Engineer: The target is a sulfurtransferase TusD homolog from Aliivibrio fischeri: MSLVYGLVVNGPAYGSQASRKAFQFAEAVLAQGHSIKKVFFYQEGVLNASSLILPANDEVDITKQWQELALRHDIELETCVAAALRRGVIGEEEASQHQLKQHNLAVGFQQAGLGGLATALLKFDRVVQF

The starting antibody Fv, with heavy (HC) and light (LC) chains each numbered sequentially, is: VH: QVQLQESGPGLVKPSETLSLTCTVSGFSIRGSRLHWVRQAPGKGLEWLGVISHNSLPYYNTPFTSRLTISVDTSKNQFSLKLSSVTAADTAVYYCARLSPEDGDHWGQGTLVTVSS VL: EIVLTQSPDFQSVTPKEKVTITCRASQSVGKELHWYQQKPDQSPKLLIKHASTLESGIPSRFSGSGSGTDFTLTINSLEAEDAATYYCQQRHYLPFTFGQGTKLEIK

Folding the sequences together gives this model.
Amino acid sequence: MSLVYGLVVNGPAYGSQASRKAFQFAEAVLAQGHSIKKVFFYQEGVLNASSLILPANDEVDITKQWQELALRHDIELETCVAAALRRGVIGEEEASQHQLKQHNLAVGFQQAGLGGLATALLKFDRVVQF
Amino acid sequence: QVQLQESGPGLVKPSETLSLTCTVSGFSIRGSRLHWVRQAPGKGLEWLGVISHNSLPYYNTPFTSRLTISVDTSKNQFSLKLSSVTAADTAVYYCARLSPEDGDHWGQGTLVTVSS
Amino acid sequence: EIVLTQSPDFQSVTPKEKVTITCRASQSVGKELHWYQQKPDQSPKLLIKHASTLESGIPSRFSGSGSGTDFTLTINSLEAEDAATYYCQQRHYLPFTFGQGTKLEIK
């Protein structure tokens, strides 16, 4: 039976195991023939979406891993807009609205509000937080 | 109703750039990923690349130096450009939405012939 | 890159017979293996997704099985309209890849 998942990632790209565990879980459920509609990055999880992360040579590039997973499996990657702005992860639209000359939201991620997330989560067969 | 339609010149000269447009309707641009696939006459299917609705592309390895896939959300259009073409690039070109939940949607394809 | 090898390349079959087509992946793709049918001058049509799930609108004579590296498409009681070329496709790794195709003809 194929199930539709939503994932919520609360932990940052590095310094916590949350994002790595979420990614490993995502790969496992996809390999079993399930689908993931959305991965929502919340709280410290928004840091996964920064284009300015420079991993050490012996570390995986988790942001790139999320980007490629989303392309393979038609997954929406969303960051909470409020949490992202508070932590310095800024999309082009938000930078313009705040008169900033720079933005660093990685390509493939999209800002979204919590209201939309709450509604979307009611539609998934499974929601898993990390 | 989901629809995809390829358009562009059917004849391209060698060494020039092949340029195609895929016009889409009937689904949300947000969350959309468009794939390009081609098929040389009498041959199998060859996957070229994918782009997300927010301009994140991935190209098949043989094409990384020649292929550009782009999106124009204001026009509901996805584009393919293949530079420095040769006769080997003669094929039917398809755009497709390959979605696990929503199923497949393919354009009807457009033949591009590379000839002097 | 994941190479998908189909067998046979070509098969001529009598109506109402059972047809089996195999696809072998060069490394595991889990259940992320899909089957397509393509008739002359038409776009590919998805038959089976995730190795064994029949796509909506596809006749029940089609079925798929397998996981990992070895996959099978089965057509029970072949009909004349099933004359086509069949492709497997994996979506577990980028780039996506297709098998070389299996052409079925009806005697």

Analyst: All structures and binding outcomes here come from prediction, not measurement.

Engineer: Are HC N54Y, LC E32L and LC H92Q together bad news for binding?

Analyst: Neither good nor bad, by prediction, so the start remains the running best. HC Tyr54 trades packing on target Gly108 for packing and hydrogen bonding with Gln110. LC Leu32 still lies against target Leu30 and Ala31 but cannot make glutamate's hydrogen bond to His73. LC Gln92 keeps the backbone bond to target Arg72. Gains and losses may cancel.

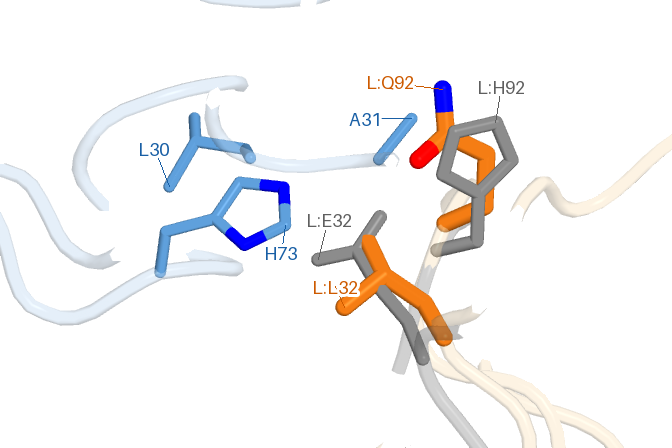
LC E32L and LC H92Q with target Leu30, Ala31 and His73, showing old side chains in gray, new ones in orange and target residues in blue. Throughout, dashed lines are the polar contacts of just the one model drawn; the text counts only contacts that most of the models share.

Engineer: Is HC L98R predicted to improve on the running best?

Analyst: No, it is a step backward. HC Leu98 has no steady contact, and arginine only grazes target Asp74. Despite new polar contacts elsewhere, HC Arg33 loses its salt bridge to that aspartate, and LC Lys31 its backbone bond to target Ala31. The added charge may disturb an existing pairing.

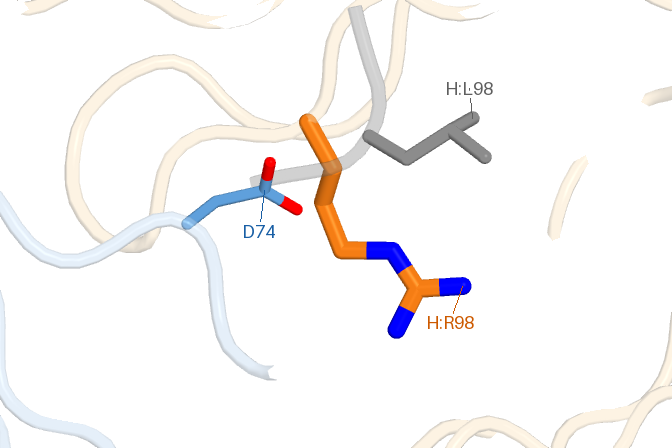
HC L98R near target Asp74, with the old binder laid onto the new pose.

Engineer: Where does HC R33I with HC R97Y stand against the running best?

Analyst: Behind it in predicted binding. HC Ile33 still packs against target Leu71 and Asp74, but lacks arginine's salt bridge and its bonds to the Ala70 and Ile75 backbone. HC Tyr97 hardly reaches target Asp74, and LC Glu32 loses its contacts. Neither edit can be blamed alone.

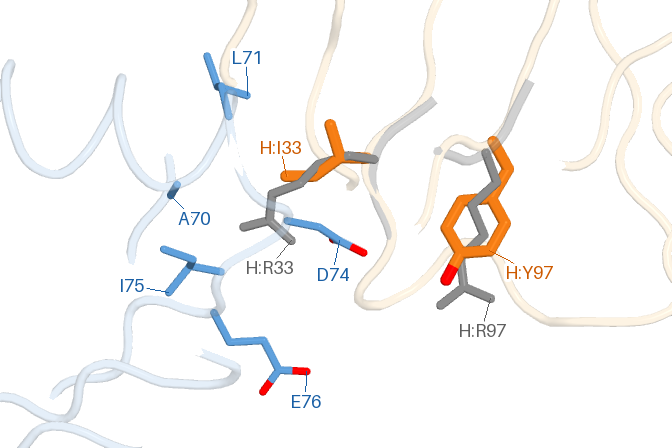
HC R33I and HC R97Y with target Ala70, Leu71, Asp74, Ile75 and Glu76.

Engineer: Pick the word for predicted binding with LC Y93W: stronger or weaker?

Analyst: Neither; about equal, so the edit is not kept. Either ring only brushes target Arg72, so a larger one seems to add little. Elsewhere, new contacts with target Phe109 and Gln110 accompany loss of the HC Arg33 salt bridge.

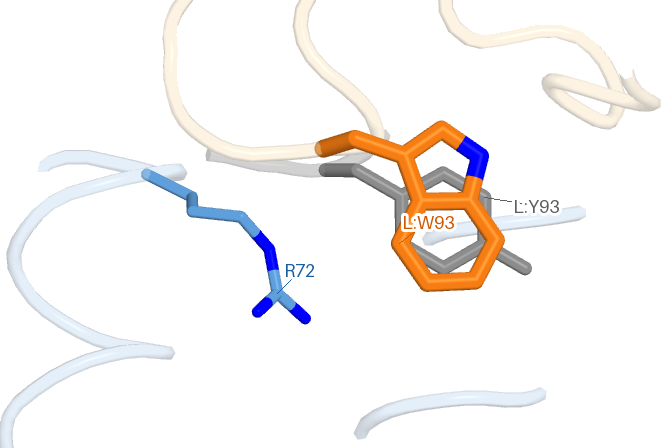
LC Y93W beside target Arg72.

Engineer: What would you expect HC R30N with LC F96Q to do to binding?

Analyst: Probably weaken it greatly. No reliable bound arrangement emerges, so there are no new contacts to read. Beforehand, HC Arg30 only skims target Gln110, whereas LC Phe96 rests against target Arg72. An aromatic face suits arginine, so losing the ring is a plausible cause, though not an isolated one.

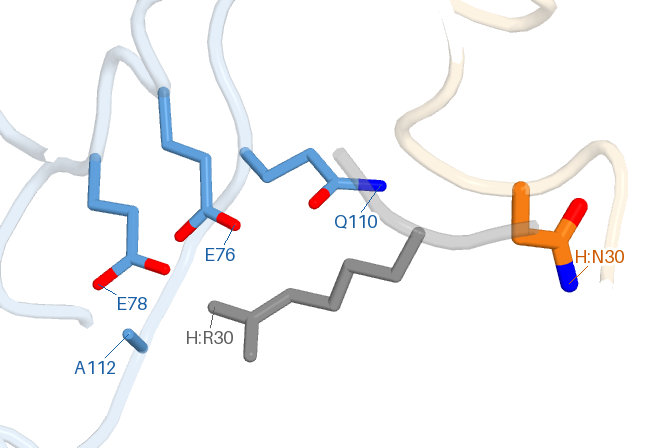
HC R30N with target Glu76, Glu78, Gln110 and Ala112.

Engineer: Is HC S99N with LC G30Y bad news for binding?

Analyst: Yes, very bad news in the prediction, which cannot place the antibody with confidence. HC Ser99 originally hydrogen bonds to target Asp74, and LC Gly30 lies just within reach of target Ala31. Both replacements are larger and might crowd the interface.

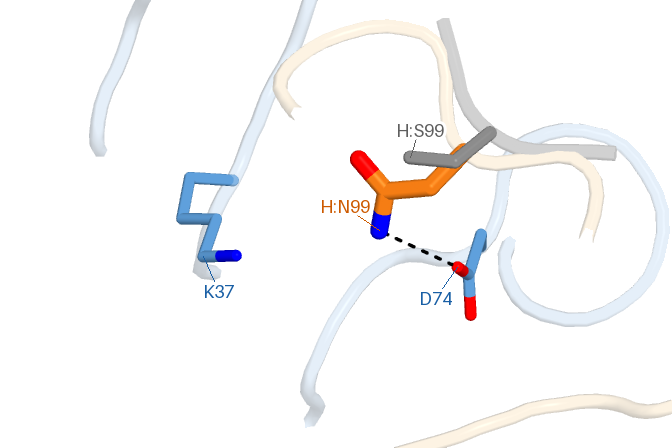
HC S99N with target Lys37 and Asp74.

Engineer: Are HC S32Y, LC K31F and LC L94D together a predicted improvement?

Analyst: No, a large step backward, again with no trustworthy pose. In the running best, HC Ser32 grazes target Asp74, LC Lys31 contacts target Ala31 and Gln32, and LC Leu94 leans on target Arg72. Bulky rings or lost leucine packing could each be responsible.

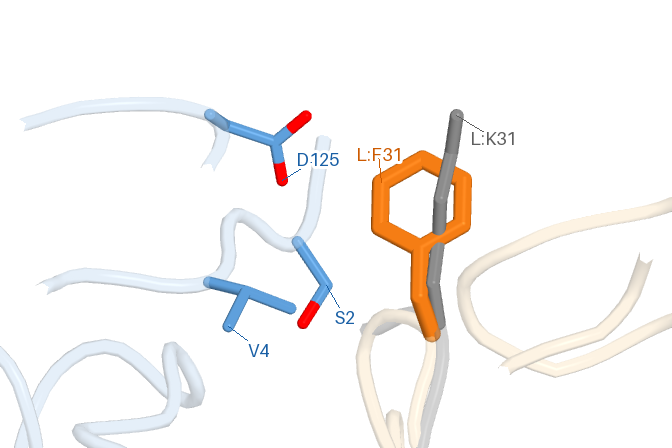
LC K31F with target Ser2, Val4 and Asp125, the old binder laid onto the new pose.

Engineer: Where does HC R97V stand relative to the running best?

Analyst: Ahead in predicted binding, and it becomes the running best. Neither residue steadily touches the target, so the effect looks indirect. Target Glu76 gains a salt bridge from HC Arg33 and a hydrogen bond from HC His53, while HC Glu101 packs against target Lys37. A small, neutral residue at the base of CDR-H3 may let the loops settle differently.

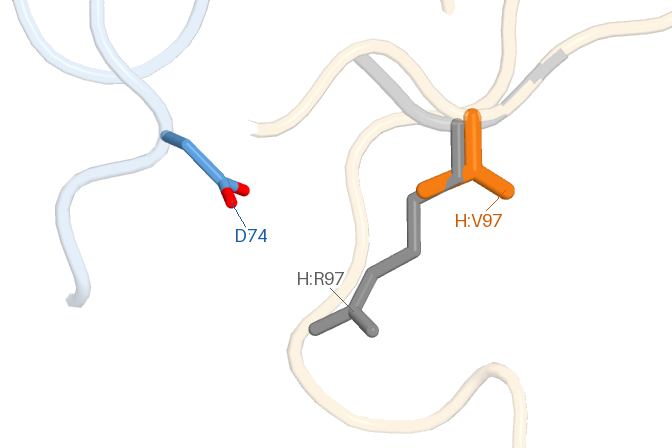
HC R97V with target Asp74.

Engineer: With HC R33T added, is modelled binding stronger or weaker?

Analyst: Neither; about equal, and arginine stays. HC Thr33 gives up the salt bridges to target Asp74 and Glu76, yet keeps the packing on Leu71 and Asp74 and its backbone bond to Asp74. That suggests charge here matters less than the contacts imply.

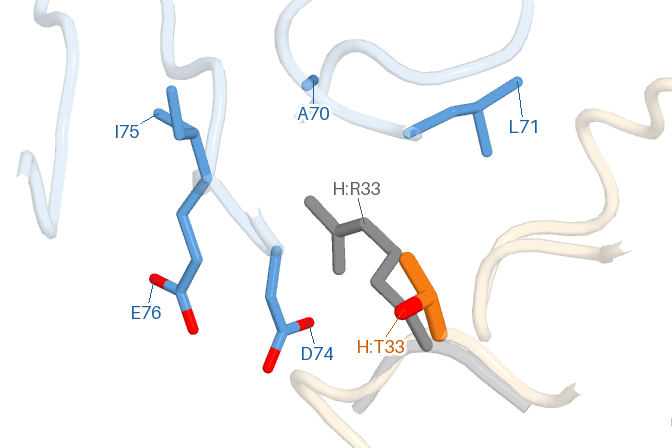
HC R33T with target Ala70, Leu71, Asp74, Ile75 and Glu76.

Engineer: What would you expect from HC H53Y with LC K31I?

Analyst: Probably much weaker binding. HC Tyr53 hydrogen bonds to target Gln110 instead of Glu76, which also loses its bridge to HC Arg33. LC Ile31 touches target Ala31 and Gln32 but drops the backbone bond to Ala31. Isoleucine branches close to the backbone and may hinder that bond, though this round cannot separate the edits.

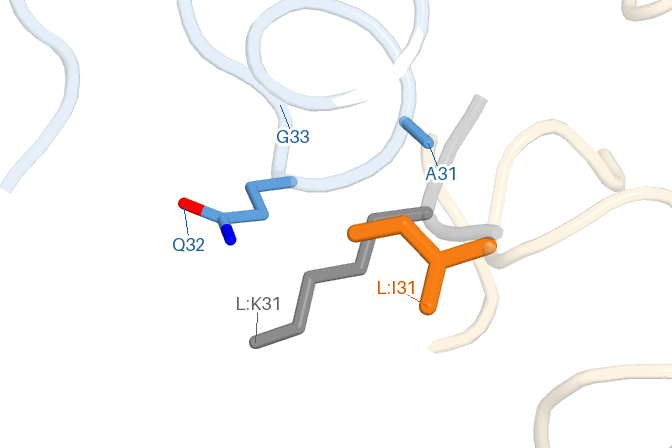
LC K31I with target Ala31, Gln32 and Gly33.

Engineer: Is HC H53Y with HC P100S bad news for binding?

Analyst: Yes, predicted bad news. HC Tyr53 again turns to target Gln110, leaving Glu76 without its hydrogen bond or salt bridge. HC Pro100 has no steady contact in the running best, and serine only brushes target Ser35 and His73. Removing proline may also loosen the loop.

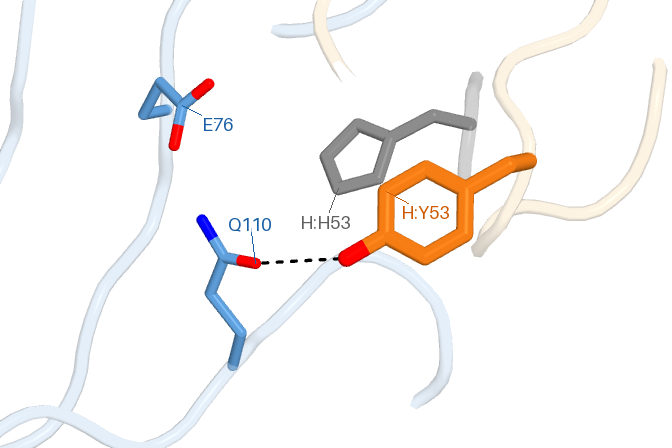
HC H53Y with target Glu76 and Gln110.

Engineer: Is HC S32I predicted to be an improvement?

Analyst: No, a large step backward. HC Ser32 lightly touches target Asp74 and Glu76, while isoleucine makes no lasting contact. Its neighbour HC Arg33 loses its hold on target Ala70, Leu71 and Glu76. Bulk here probably displaces the loop, which would also fit the round containing HC S32Y.

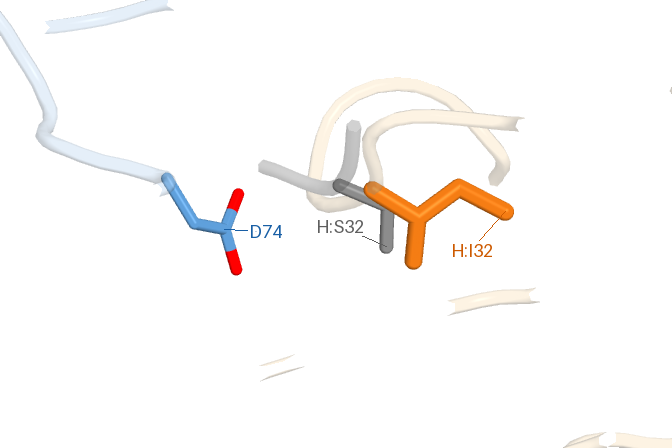
HC S32I with target Asp74.

Engineer: Where does HC S55G with HC E101I stand?

Analyst: Ahead in predicted binding, so both edits join the running best. HC position 55 only grazes target Val107 either way. HC Ile101 exchanges glutamate's salt bridge to target Lys37 for broader packing across Val4, Ser35 and Lys37. Valine and lysine's hydrocarbon stem plausibly suit a nonpolar partner, although glycine's flexibility may contribute. The gain comes despite lost bonds to target Glu76.

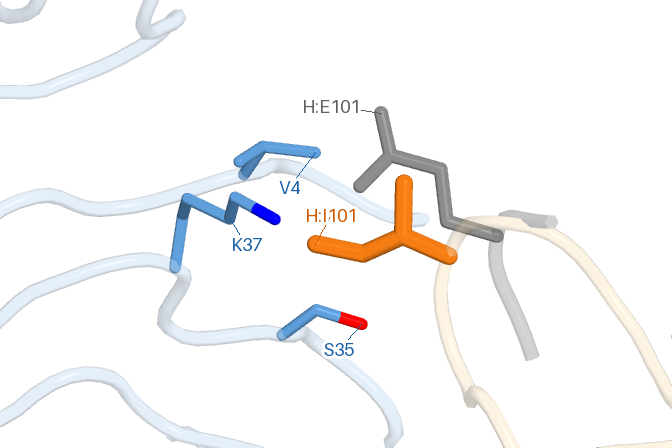
HC E101I with target Val4, Ser35 and Lys37.

Engineer: For HC L98F with LC H92R, is predicted binding stronger or weaker?

Analyst: Slightly stronger, and both are carried forward. LC Arg92 keeps the backbone bond to target Arg72, and its longer side chain reaches the Glu27 backbone and lies against Ala31. HC Phe98, like leucine, scarcely meets target Asp74. HC Ser99 loses its bond to that aspartate, perhaps offsetting some of the gain.

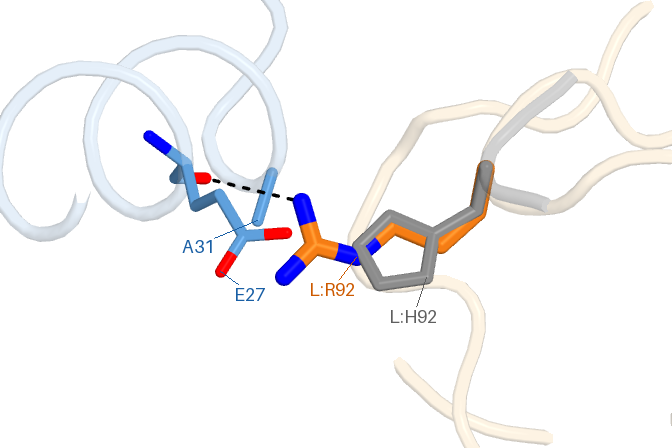
LC H92R with target Glu27 and Ala31.

Engineer: What would you expect HC R30I, HC H53Y and LC K31L to do to binding?

Analyst: Probably strengthen it, and all are kept. HC position 30 has no steady contact before or after. HC His53 now bonds to target Gln110; tyrosine retains that and adds packing and a hydrogen bond with Glu76, which it misses in the earlier rounds. LC Leu31 preserves the backbone bond to target Ala31 and extends its packing from Gln32 to Gly33. Branching farther out than isoleucine may allow this, but no edit earns the credit alone.

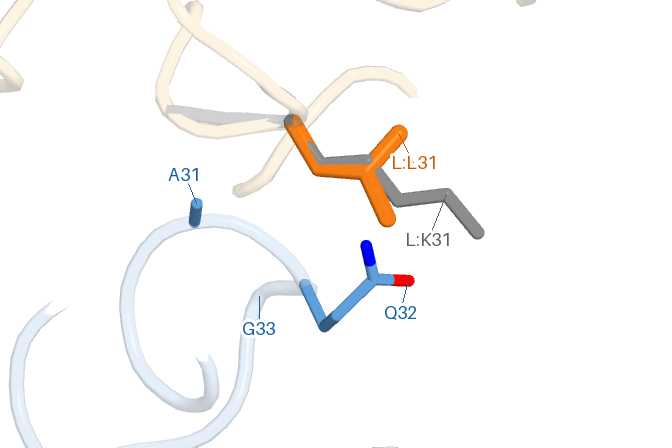
LC K31L with target Ala31, Gln32 and Gly33.

Engineer: Which design is best overall?

Analyst: The one carrying HC R30I, H53Y, S55G, R97V, L98F and E101I, with LC K31L and H92R. Its predicted binding is far better than the start's, and its interface is confidently modelled: VH: QVQLQESGPGLVKPSETLSLTCTVSGFSIIGSRLHWVRQAPGKGLEWLGVISYNGLPYYNTPFTSRLTISVDTSKNQFSLKLSSVTAADTAVYYCAVFSPIDGDHWGQGTLVTVSS VL: EIVLTQSPDFQSVTPKEKVTITCRASQSVGLELHWYQQKPDQSPKLLIKHASTLESGIPSRFSGSGSGTDFTLTINSLEAEDAATYYCQQRRYLPFTFGQGTKLEIK

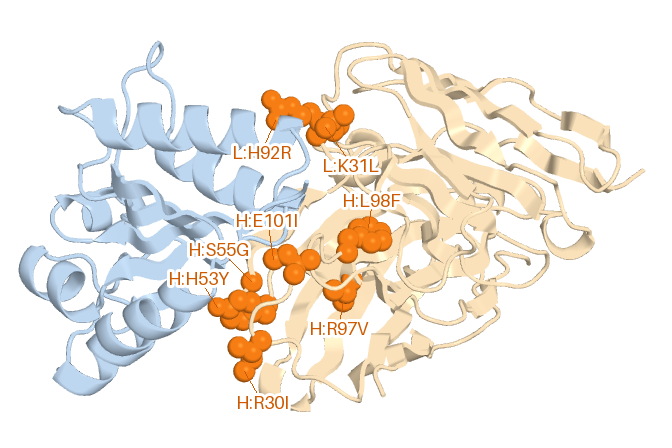
The whole final complex, with the target pale blue, the binder pale orange and side chains that differ from the start as orange spheres.

Engineer: What does this target want from a binder?

Analyst: The predictions favor packing around target Leu71 from HC Arg33, Val50 and Leu56. HC Arg33 also pairs with target Asp74 and Glu76, although threonine does about as well where tried. From combined edits, they appear to favor a nonpolar HC residue 101 against target Val4, Ser35 and Lys37, and HC Tyr53 when it reaches both target Glu76 and Gln110.

On the light chain, the favored design has LC Leu31 backbone bonded to target Ala31, LC Glu32 hydrogen bonded to target His73, and the long LC Arg92 reaching target Glu27. Nonpolar LC Leu94 and aromatic LC Phe96 rest against target Arg72.

Away from direct contact, the predictions prefer valine to arginine at HC 97. They argue against bulk at HC 32 and arginine at HC 98. Less certainly, because those edits come in groups, they discourage isoleucine or phenylalanine at LC 31, polar replacements at LC 94 and 96, and larger residues at HC 99 and LC 30.